Substitutions in an antibody Fv against a Rotaria socialis PDZ protein

The target is a PDZ domain-containing protein from Rotaria socialis, possibly a single domain of it. The site spans a strand, the loop leading into it and a neighbouring helix, and mixes hydrophobic side chains with charged ones.

Target sequence: MESPRQTEGIFQYQHQSNTNERISQKWIQILGNNYEIYISDIYKPDNDTLGLALEGTIDTENGKETDTHHYIRTILPDGVIGKEGTLKPGDELLEINTQVLYGKNHMYVIEILKLFKHEIKLVCARRKIK

Starting antibody Fv: VH: QVQLVQSGAEVKKPGSSVKVSCKASGGSFKYSSSSWVRQAPGQGLEYLGWILLEYGLIKYNEKFKGRVTITADKSTSTAYMELSSLRSEDTAVYYCARPYEKEADDDEDDYWGQGTMVTVSS VL: DVVMTQSPLSLPVTLGQPASISCRSSQSLLSDFLLTELYWFQQRPGQSPRRLIYKGSNRDSGVPDRFSGSGSGTDFTLKISRVEAEDVGVYYCMQDVQNPLTFGQGTKLEIK

The predicted pose of the binder on its target:
């Protein structure tokens, strides 16, 4: 799905705090109360970078691969995400621009991330207890 | 071993359409992605577009202004590229390329078809 | 579109000597996810293209170690440490940071 700005008048942006709370409650119900949900909602100009390195892992259960995870490994301080300040290394990537990335294989995640250039909303999970 | 086999050469008249197929065998193409590139005689490489069928993601080079349609059939491991409203400058060898994924966290390898010569002449 | 400019366009070399091909992009090829989206291809006479280098510096399977890719940002180099007869062909750089994918003009490598 393309950026909401492609079809002005068809989509109505919702009040951001209400939408973010609903997203957070959805993910807390899926992941459990040991997680907090962080949402970074930014605009990236042409000459800037998000500055975000990811690392994928795969869970196993009884010798079978089950869930795939994508964690933030590095945040460049001078990138748009680093300047915005919400996300931290170790956070798990759950969504980009309403696209669910949780549990998807690495190749799918990489291709979906390439779709979005300017308006970017990242939804991540962070474990409460160390 | 992975092979991409393209359909045979075609001679077409201006204004007509051509559909080139690209069939994969001998490997895993889990994501059914297919990239298409052409090369006019004596010229360099020019990108036409790309498809990731599983998720309905298609990207085209806008230079072709909707004349290119790329599709894939996962059940036959075959991708297709159709170019419509053919012009003499569309004379070129058309290549398909697909990633081959050996393992879940592995290197990407691209495999290329043998090329399909499309000649547009009156 | 991202413009990819190769230099030189014609590269005659003596067998056994090094060769170097430059590729410059009109914008940075570092993706938002810190991946360098620069690729090198070889096309031998009469053959389909073959990828040599992916993501700036990684060699594909079966590519001899005399080929190496380097560079960052907008400036990249493909080096061949000792040119062999089978290296004759045209070399292309390509970017995948922005649609459409774009190639350099090609560098024709010939043996003197």
């Amino acid at each position: 799905m393309e950026s909401p700005r492609q079809t002005e008048g068809i989509f109505q942006y919702q009040h951001q705090s209400n939408t973010n709370e609903r997203i957070s409650q959805k993910w807390i119900q899926i992941l459990g109360n040991n997680y907090e949900i962080y949402i970074s909602d930014i605009y990236k100009p042409d000459n800037d970078t998000l500055g975000l390195a990811l690392e994928g892992t795969i869970d196993t259960e009884n010798g079978k691969e089950t869930d795939t995870h994508h964690y933030i490994r590095t945040i460049l301080p001078d990138g748009v995400i680093g300047k915005e300040g919400t996300l931290k290394p170790g956070d798990e990537l759950l969504e980009i621009n309403t696209q669910v990335l949780y549990g998807k294989n690495h190749m799918y995640v990489i291709e979906i991330l390439k779709l979005f250039k300017h308006e970017i909303k990242l939804v991540c999970a962070r474990r409460k207890i160390k | 071993q992975v092979q991409l086999v393209q359909s045979g050469a075609e001679v077409k008249k201006p204004g007509s359409s051509v559909k080139v197929s690209c069939k994969a065998s001998g490997g895993s193409f889990k994501y059914s992605s297919s990239s298409w590139v052409r090369q006019a005689p004596g010229q360099g490489l020019e990108y036409l577009g790309w498809i990731l069928l599983e998720y309905g993601l298609i990207k085209y080079n806008e230079k072709f202004k909707g004349r290119v349609t790329i599709t894939a059939d996962k059940s036959t491991s075959t991708a297709y590229m159709e170019l419509s409203s053919l012009r003499s400058e569309d004379t070129a060898v058309y290549y398909c390329a697909r990633p081959y994924e050996k393992e879940a966290d592995d290197d990407e390898d691209d495999y290329w078809g043998q090329g399909t010569m499309v000649t547009v002449s009156s | 579109d991202v413009v990819m400019t190769q230099s030189p366009l014609s590269l005659p070399v003596t067998l056994g000597q090094p060769a170097s091909i430059s590729c410059r992009s009109s914008q940075s090829l570092l993706s938002d996810f810190l991946l360098t989206e620069l690729y090198w291809f070889q096309q031998r006479p009469g053959q389909s293209p073959r990828r040599l280098i992916y993501k700036g510096s990684n060699r594909d399977s079966g590519v001899p170690d005399r080929f190496s890719g380097s560079g960052s940002g907008t400036d990249f180099t493909l080096k061949i440490s000792r040119v062999e007869a089978e290296d004759v062909g045209v070399y292309y750089c390509m970017q995948d940071v922005q649609n459409p994918l774009t190639f350099g003009q090609g560098t024709k490598l010939e043996i003197k």

All structures and binding effects described here are predicted by computation, not measured in a laboratory. Numbering is sequential along each chain. Binder residues carry the label VH or VL, and numbered residues without one belong to the target. Each mutant is built on the best design so far, the incumbent, and compared with it.

The first mutant has alanine in place of VH Tyr31 and lysine in place of VL Asp32. The tyrosine rests against Asn105 and Met107. The aspartate forms a salt bridge with Lys44 and hydrogen bonds to the backbone of Leu50, while its own backbone pairs with Gly51 and Leu52. For this mutant, binding probably deteriorates. No reliable pose emerges, but a lysine facing Lys44 could turn attraction into repulsion.

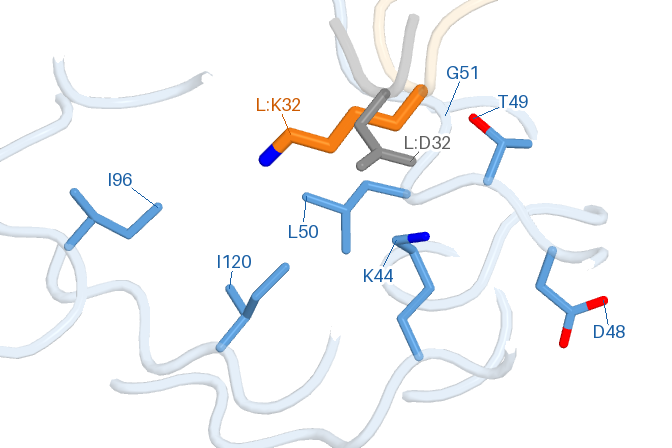
Lysine in place of VL Asp32 near Lys44 and Leu50, with the old side chain gray, the new one orange and target residues blue. Here and below, any dashes link polar atoms that lie close in one sampled model; the text goes by what most predictions agree on, which may be fewer bonds.

The next mutant puts glutamine in place of both VL Phe33, which touches Leu50 and Leu113, and VL Asp96, which pairs with Lys114. It is predicted to perform worse than the incumbent. Its placement is uncertain, and the cost could lie in lost hydrophobic contact, a lost salt bridge or both.

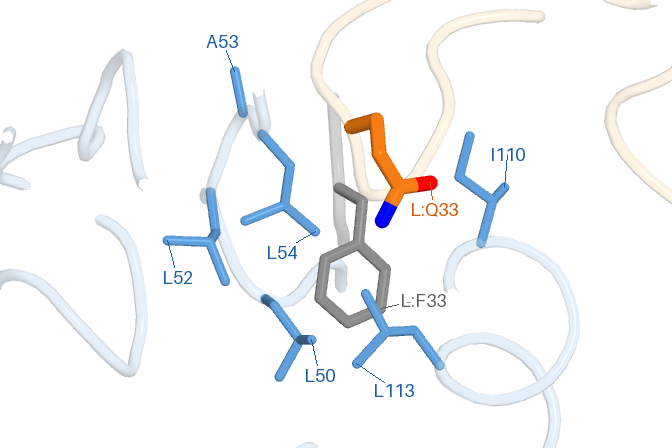
Glutamine in place of VL Phe33, with Leu50, Ile110 and Leu113.

Now asparagine goes in place of VH Tyr31, which lies against Asn105 and Met107, and serine in place of VH Asp105, which has no lasting target contact. These substitutions probably improve binding, and the mutant becomes the incumbent. VH Asn31 hydrogen bonds to Asn105, while VH Glu103 reaches Ile58 but also nears the like-charged Glu65. Pairing two amides may help, though removing a charge from the acidic CDR-H3 could also contribute.

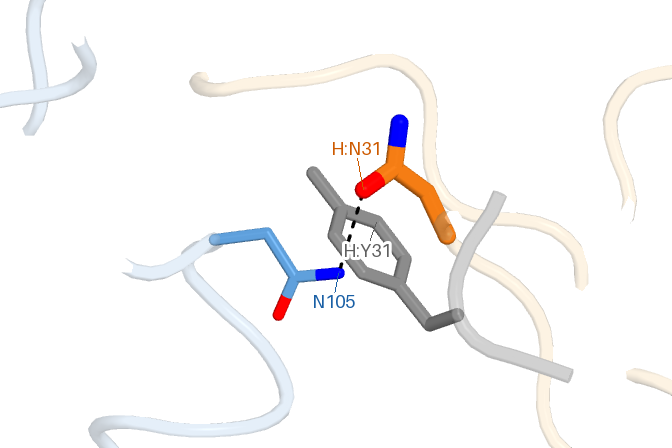
Asparagine in place of VH Tyr31, beside the target's Asn105.

Leucine in place of VH Asn31, the partner of Asn105, comes with methionine in place of VL Asp32, which in this incumbent bonds to Thr49 as well as Lys44 and the nearby backbone. This form is expected to grip the target far less tightly. The model gives no dependable pose, but neither nonpolar side chain could reproduce the old polar bonds.

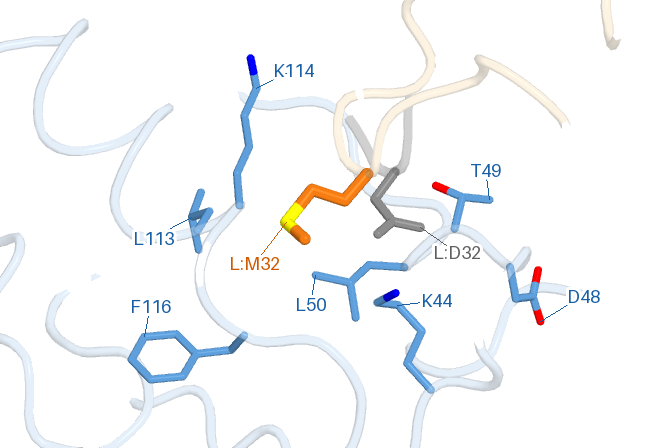
Methionine in place of VL Asp32, with Lys44, Thr49 and Leu50.

Another mutant has aspartate in place of VH Tyr55, which leans on Lys104 and Tyr108, and serine in place of VL Asp32, the partner of Lys44. Here binding probably deteriorates. The new contacts are unclear, although giving up an aromatic surface and a salt bridge together is a plausible cause.

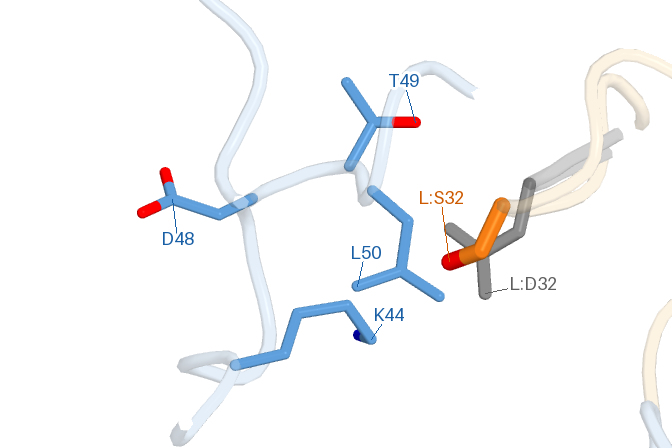
Serine in place of VL Asp32, with Lys44, Asp48, Thr49 and Leu50.

Next come phenylalanine in place of VH Leu53, which makes no regular contact, and tyrosine in place of VH Glu103, which touches Ile58 close to Glu65. The mutant is predicted to perform on par with the incumbent, which stays. VH Phe53 finds no steady partner, and VH Tyr103 settles against Gly56 and His106, apparently trading one set of contacts for another of similar worth.

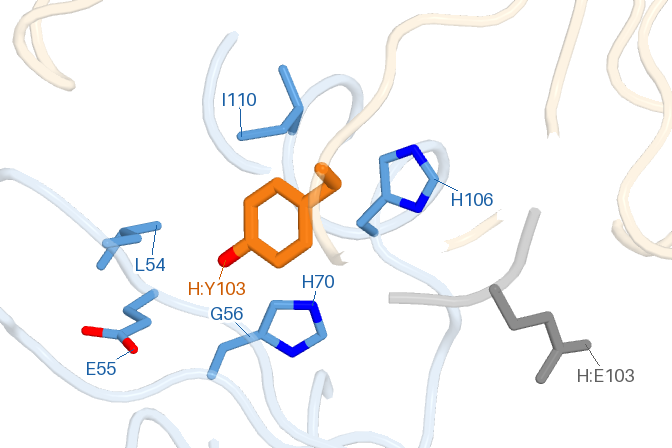
Tyrosine in place of VH Glu103, with Gly56 and His106.

Within CDR-L1, tyrosine goes in place of VL Asp32, bonded to Lys44 and the target's loop, and leucine in place of VL Phe33, which touches Leu113. The pair probably impairs binding severely. No trustworthy pose is available. Since leucine stays hydrophobic, the likelier culprit is the bulky neutral ring replacing a small acid.

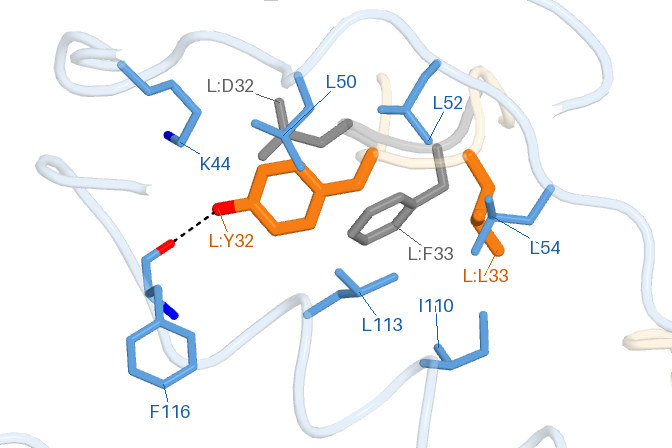
Tyrosine in place of VL Asp32 and leucine in place of VL Phe33, with Lys44, Leu50 and Leu113.

The following mutant has leucine in place of VH Glu101, which contacts His106, and glutamine in place of VL Asp32, which pairs with Lys44. This form is expected to hold the target less tightly. Its position is unresolved, but glutamine offers hydrogen bonds without a negative charge, and that may not be enough beside the lysine.

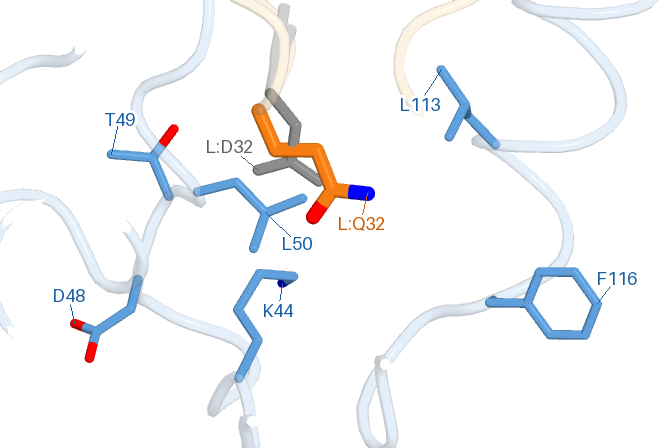
Glutamine in place of VL Asp32, with Lys44, Thr49 and Leu50.

Tyrosine now goes in place of both VH Glu101 and VL Asp32, the same neighbours of His106 and Lys44. For this mutant, binding probably weakens. The model cannot place it securely, so it remains an inference that large rings are poor substitutes for one or both acids.

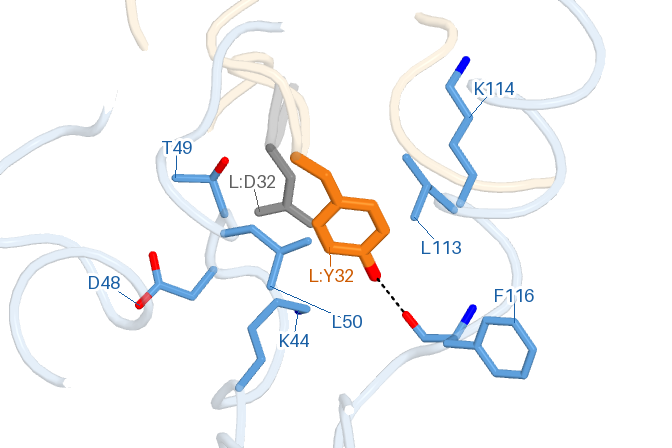
Tyrosine in place of VL Asp32, with Lys44, Leu50 and Lys114.

Glutamate in place of VL Asp32, at Lys44 and the loop backbone, is combined with tryptophan in place of VL Phe33, at Leu113. The mutant is predicted to perform worse than the incumbent. There is no settled pose to inspect. Both substitutions keep their chemical class while adding size, which suggests that room here is limited.

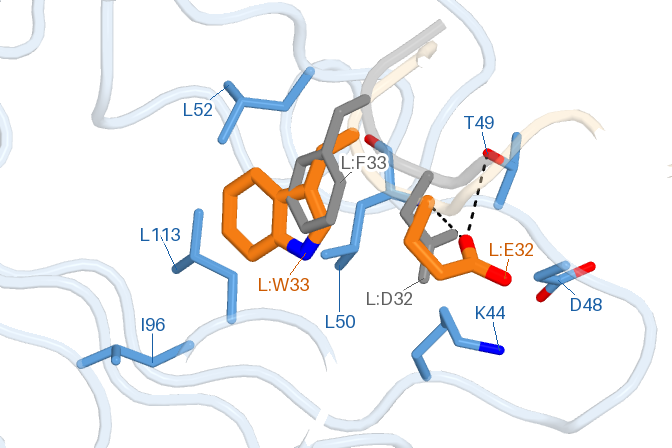
Glutamate in place of VL Asp32 and tryptophan in place of VL Phe33, with Lys44, Leu50 and Leu113.

Next, threonine goes in place of VL Phe33, which touches Leu113, and aspartate in place of VL Gln98, which has no stable contact. These substitutions probably improve binding greatly, and both are carried forward. VL Thr33 nestles against Leu54 and Ile110, and VL Asp98 forms a salt bridge with Lys117. Elsewhere VH Leu57 meets Tyr108, VL Leu35 meets Ile110, and VH Glu103 leaves Ile58 and Glu65. The smaller side chain may seat CDR-L1 better while the acid adds an anchor, but their shares cannot be separated.

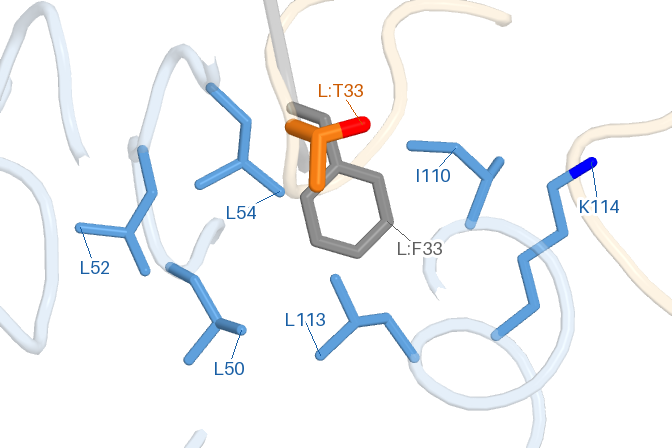
Threonine in place of VL Phe33, with Leu54, Ile110 and Leu113.

On this incumbent, alanine goes in place of VH Glu101, which only grazes His106 and Met107, and aspartate in place of VL Thr33, at Leu54 and Ile110. This form is expected to grip far less tightly. VH Ala101 has no lasting contact, and VL Asp33 keeps only Ile110. Next door, VL Asp32 loses its bond to Thr49 and its backbone pairing with Gly51 and Leu52. A charge in hydrophobic surroundings plausibly pushes CDR-L1 out of line.

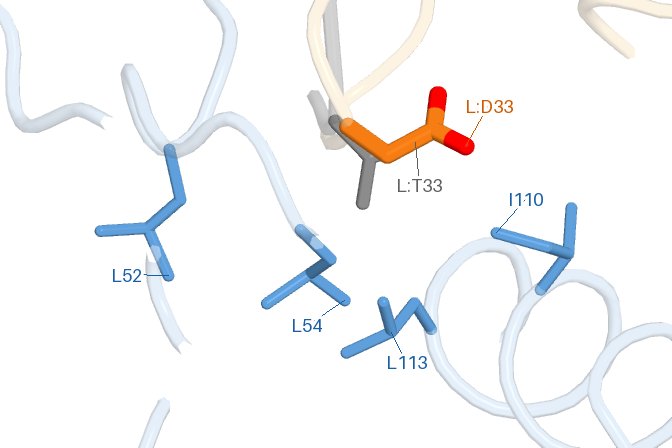
Aspartate in place of VL Thr33, with Leu52, Leu54 and Ile110.

Serine in place of VH Asn31, which bonds to Asn105, accompanies tyrosine in place of VL Asp32, which holds Lys44 and the target's loop. For this mutant, binding probably deteriorates sharply. It yields no convincing pose, like the other mutants carrying VL Tyr32, which points toward that shared substitution.

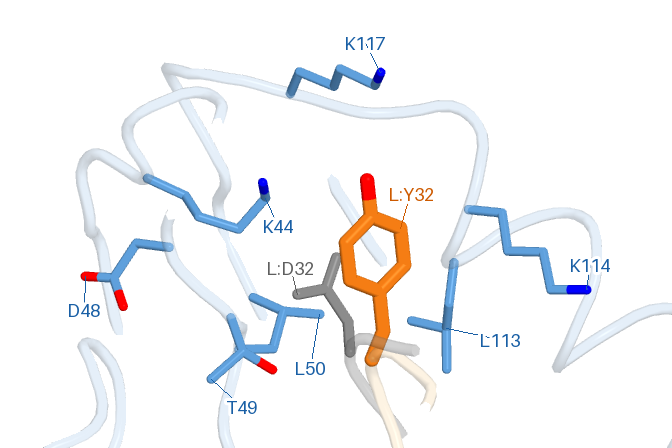
Tyrosine in place of VL Asp32, with Lys44, Thr49 and Lys117.

Threonine then goes in place of VH Asn31, at Asn105, and glutamate in place of VH Leu57, which lies on Tyr108 and Ile112. The mutant is predicted to perform about as well as the incumbent and is not kept. VH Thr31 touches Met107, and VH Glu57 touches Leu115. Unless opposing effects cancel, neither the hydrogen bond to Asn105 nor the leucine seems essential.

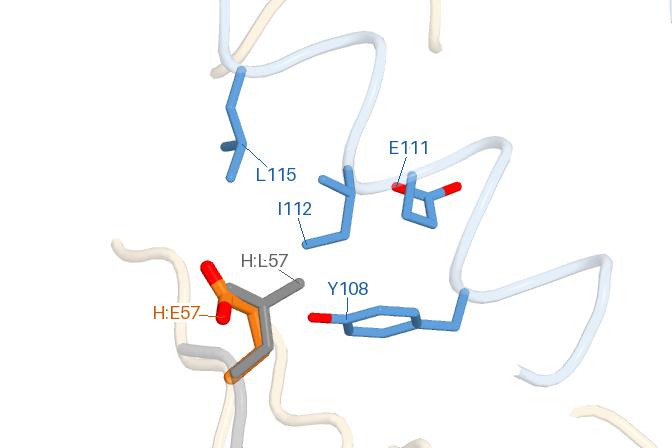
Glutamate in place of VH Leu57, with Tyr108, Ile112 and Leu115.

Another mutant has methionine in place of VH Leu57, at Tyr108 and Ile112, and arginine in place of VL Leu35, at Ile110. The pair probably makes little difference to binding, so the incumbent stands. VH Met57 keeps the old contacts and adds Glu111 and Leu115, while VL Arg35 still touches Ile110. Both positions appear tolerant, and wider contact need not bring a predicted gain.

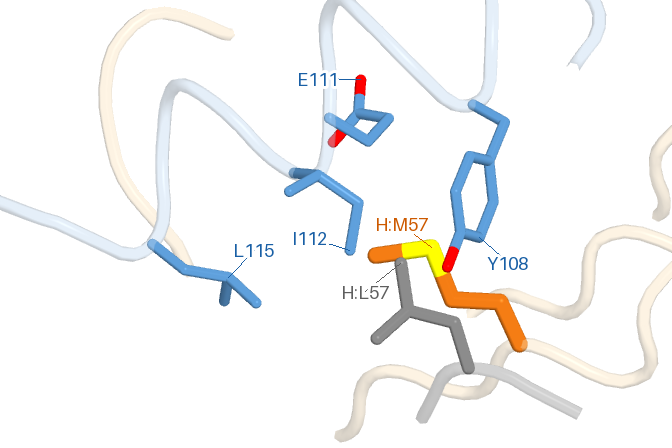
Methionine in place of VH Leu57, with Tyr108, Glu111, Ile112 and Leu115.

Glutamate in place of VH Asp110, which has no steady partner on the target, comes with asparagine in place of VL Thr33, at Leu54 and Ile110. This form is expected to hold the target much less tightly. VH Glu110 also lacks a partner, while VL Asn33 keeps both contacts and adds a hydrogen bond to the backbone of Leu54. VH Pro99 gains contact with Met107, but VH Tyr55 loses its bond to the backbone of Asn105, VL Leu35 leaves Ile110, and VL Asp32 touches Thr49 without bonding to it. The amide may suit this hydrophobic spot less than threonine does, though the contacts do not fully explain so large a drop.

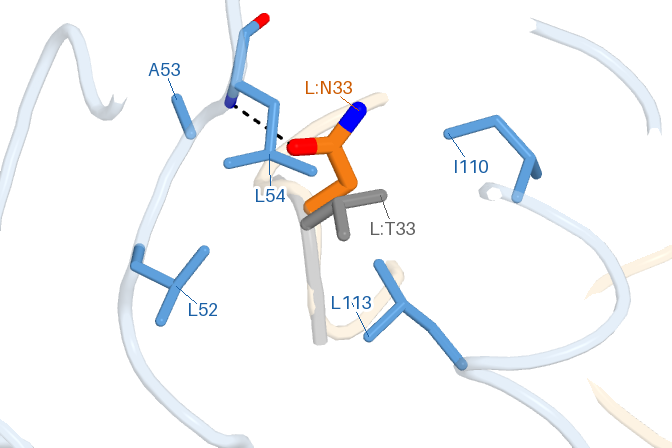
Asparagine in place of VL Thr33, with Leu54 and Ile110.

Glutamate now goes in place of both VH Pro99, which brushes Met107, and VL Val97, which just reaches Lys114. For this mutant, binding probably improves, and it becomes the incumbent. Each glutamate makes only the same faint contact. However, VH Glu101 now rests on His106 and bonds to the backbone of Met107, and VH Tyr55 leans on Asn105. VL Asp32 loses its bond to Thr49, and VL Leu35 leaves Ile110. Removing proline may let CDR-H3 adjust, and an acid near Lys114 may add attraction, but neither is tested alone.

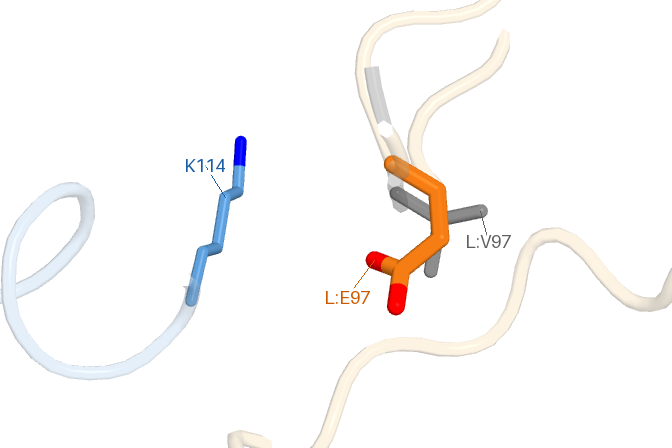
Glutamate in place of VL Val97, near Lys114.

This mutant is the best overall and is predicted to bind far better than the start, with a confidently modelled interface. It carries VH Asn31, VH Glu99, VH Ser105, VL Thr33, VL Glu97 and VL Asp98.

Final sequence: VH: QVQLVQSGAEVKKPGSSVKVSCKASGGSFKNSSSSWVRQAPGQGLEYLGWILLEYGLIKYNEKFKGRVTITADKSTSTAYMELSSLRSEDTAVYYCAREYEKEASDDEDDYWGQGTMVTVSS VL: DVVMTQSPLSLPVTLGQPASISCRSSQSLLSDTLLTELYWFQQRPGQSPRRLIYKGSNRDSGVPDRFSGSGSGTDFTLKISRVEAEDVGVYYCMQDEDNPLTFGQGTKLEIK

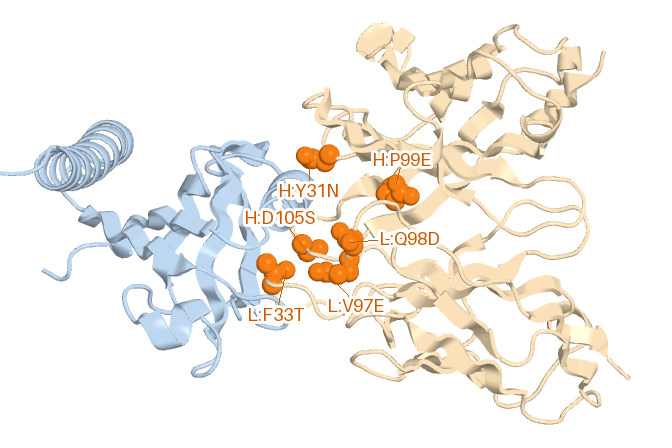
The whole final complex, with the target pale blue, the binder pale orange and side chains that differ from the start as orange spheres.

The predictions favor a CDR-L1 fitted closely to the target's loop and strand. VL Asp32 supplies a short acid for Lys44 and the backbone of Leu50, and every mutant replacing it fares worse, even with glutamate, although each also carries a second substitution. VL Thr33 offers a small, branched, neutral side chain to Leu54 and Ile110, and the hydrophobic VL Leu34 covers Gly51 to Ala53 and Leu76.

Around the helix, they favor acids facing the lysines, with VL Glu37 and VL Asp96 at Lys114 and VL Asp98 at Lys117. VH Trp50 and the basic VH Lys59 meet Glu111, while VH Leu52, VH Tyr55 and VH Leu57 give Tyr108 a largely nonpolar surface. Polar side chains at VH Asn31, VH Glu101 and VH Asp106 hydrogen bond along the stretch from Asn105 to Met107. VH Asn31, VH Leu57 and VL Leu35 seem to allow some variation. The predictions argue against enlarging, neutralizing or reversing the charge of VL Asp32, and against aspartate or asparagine in place of VL Thr33, even when the exchange adds a hydrogen bond.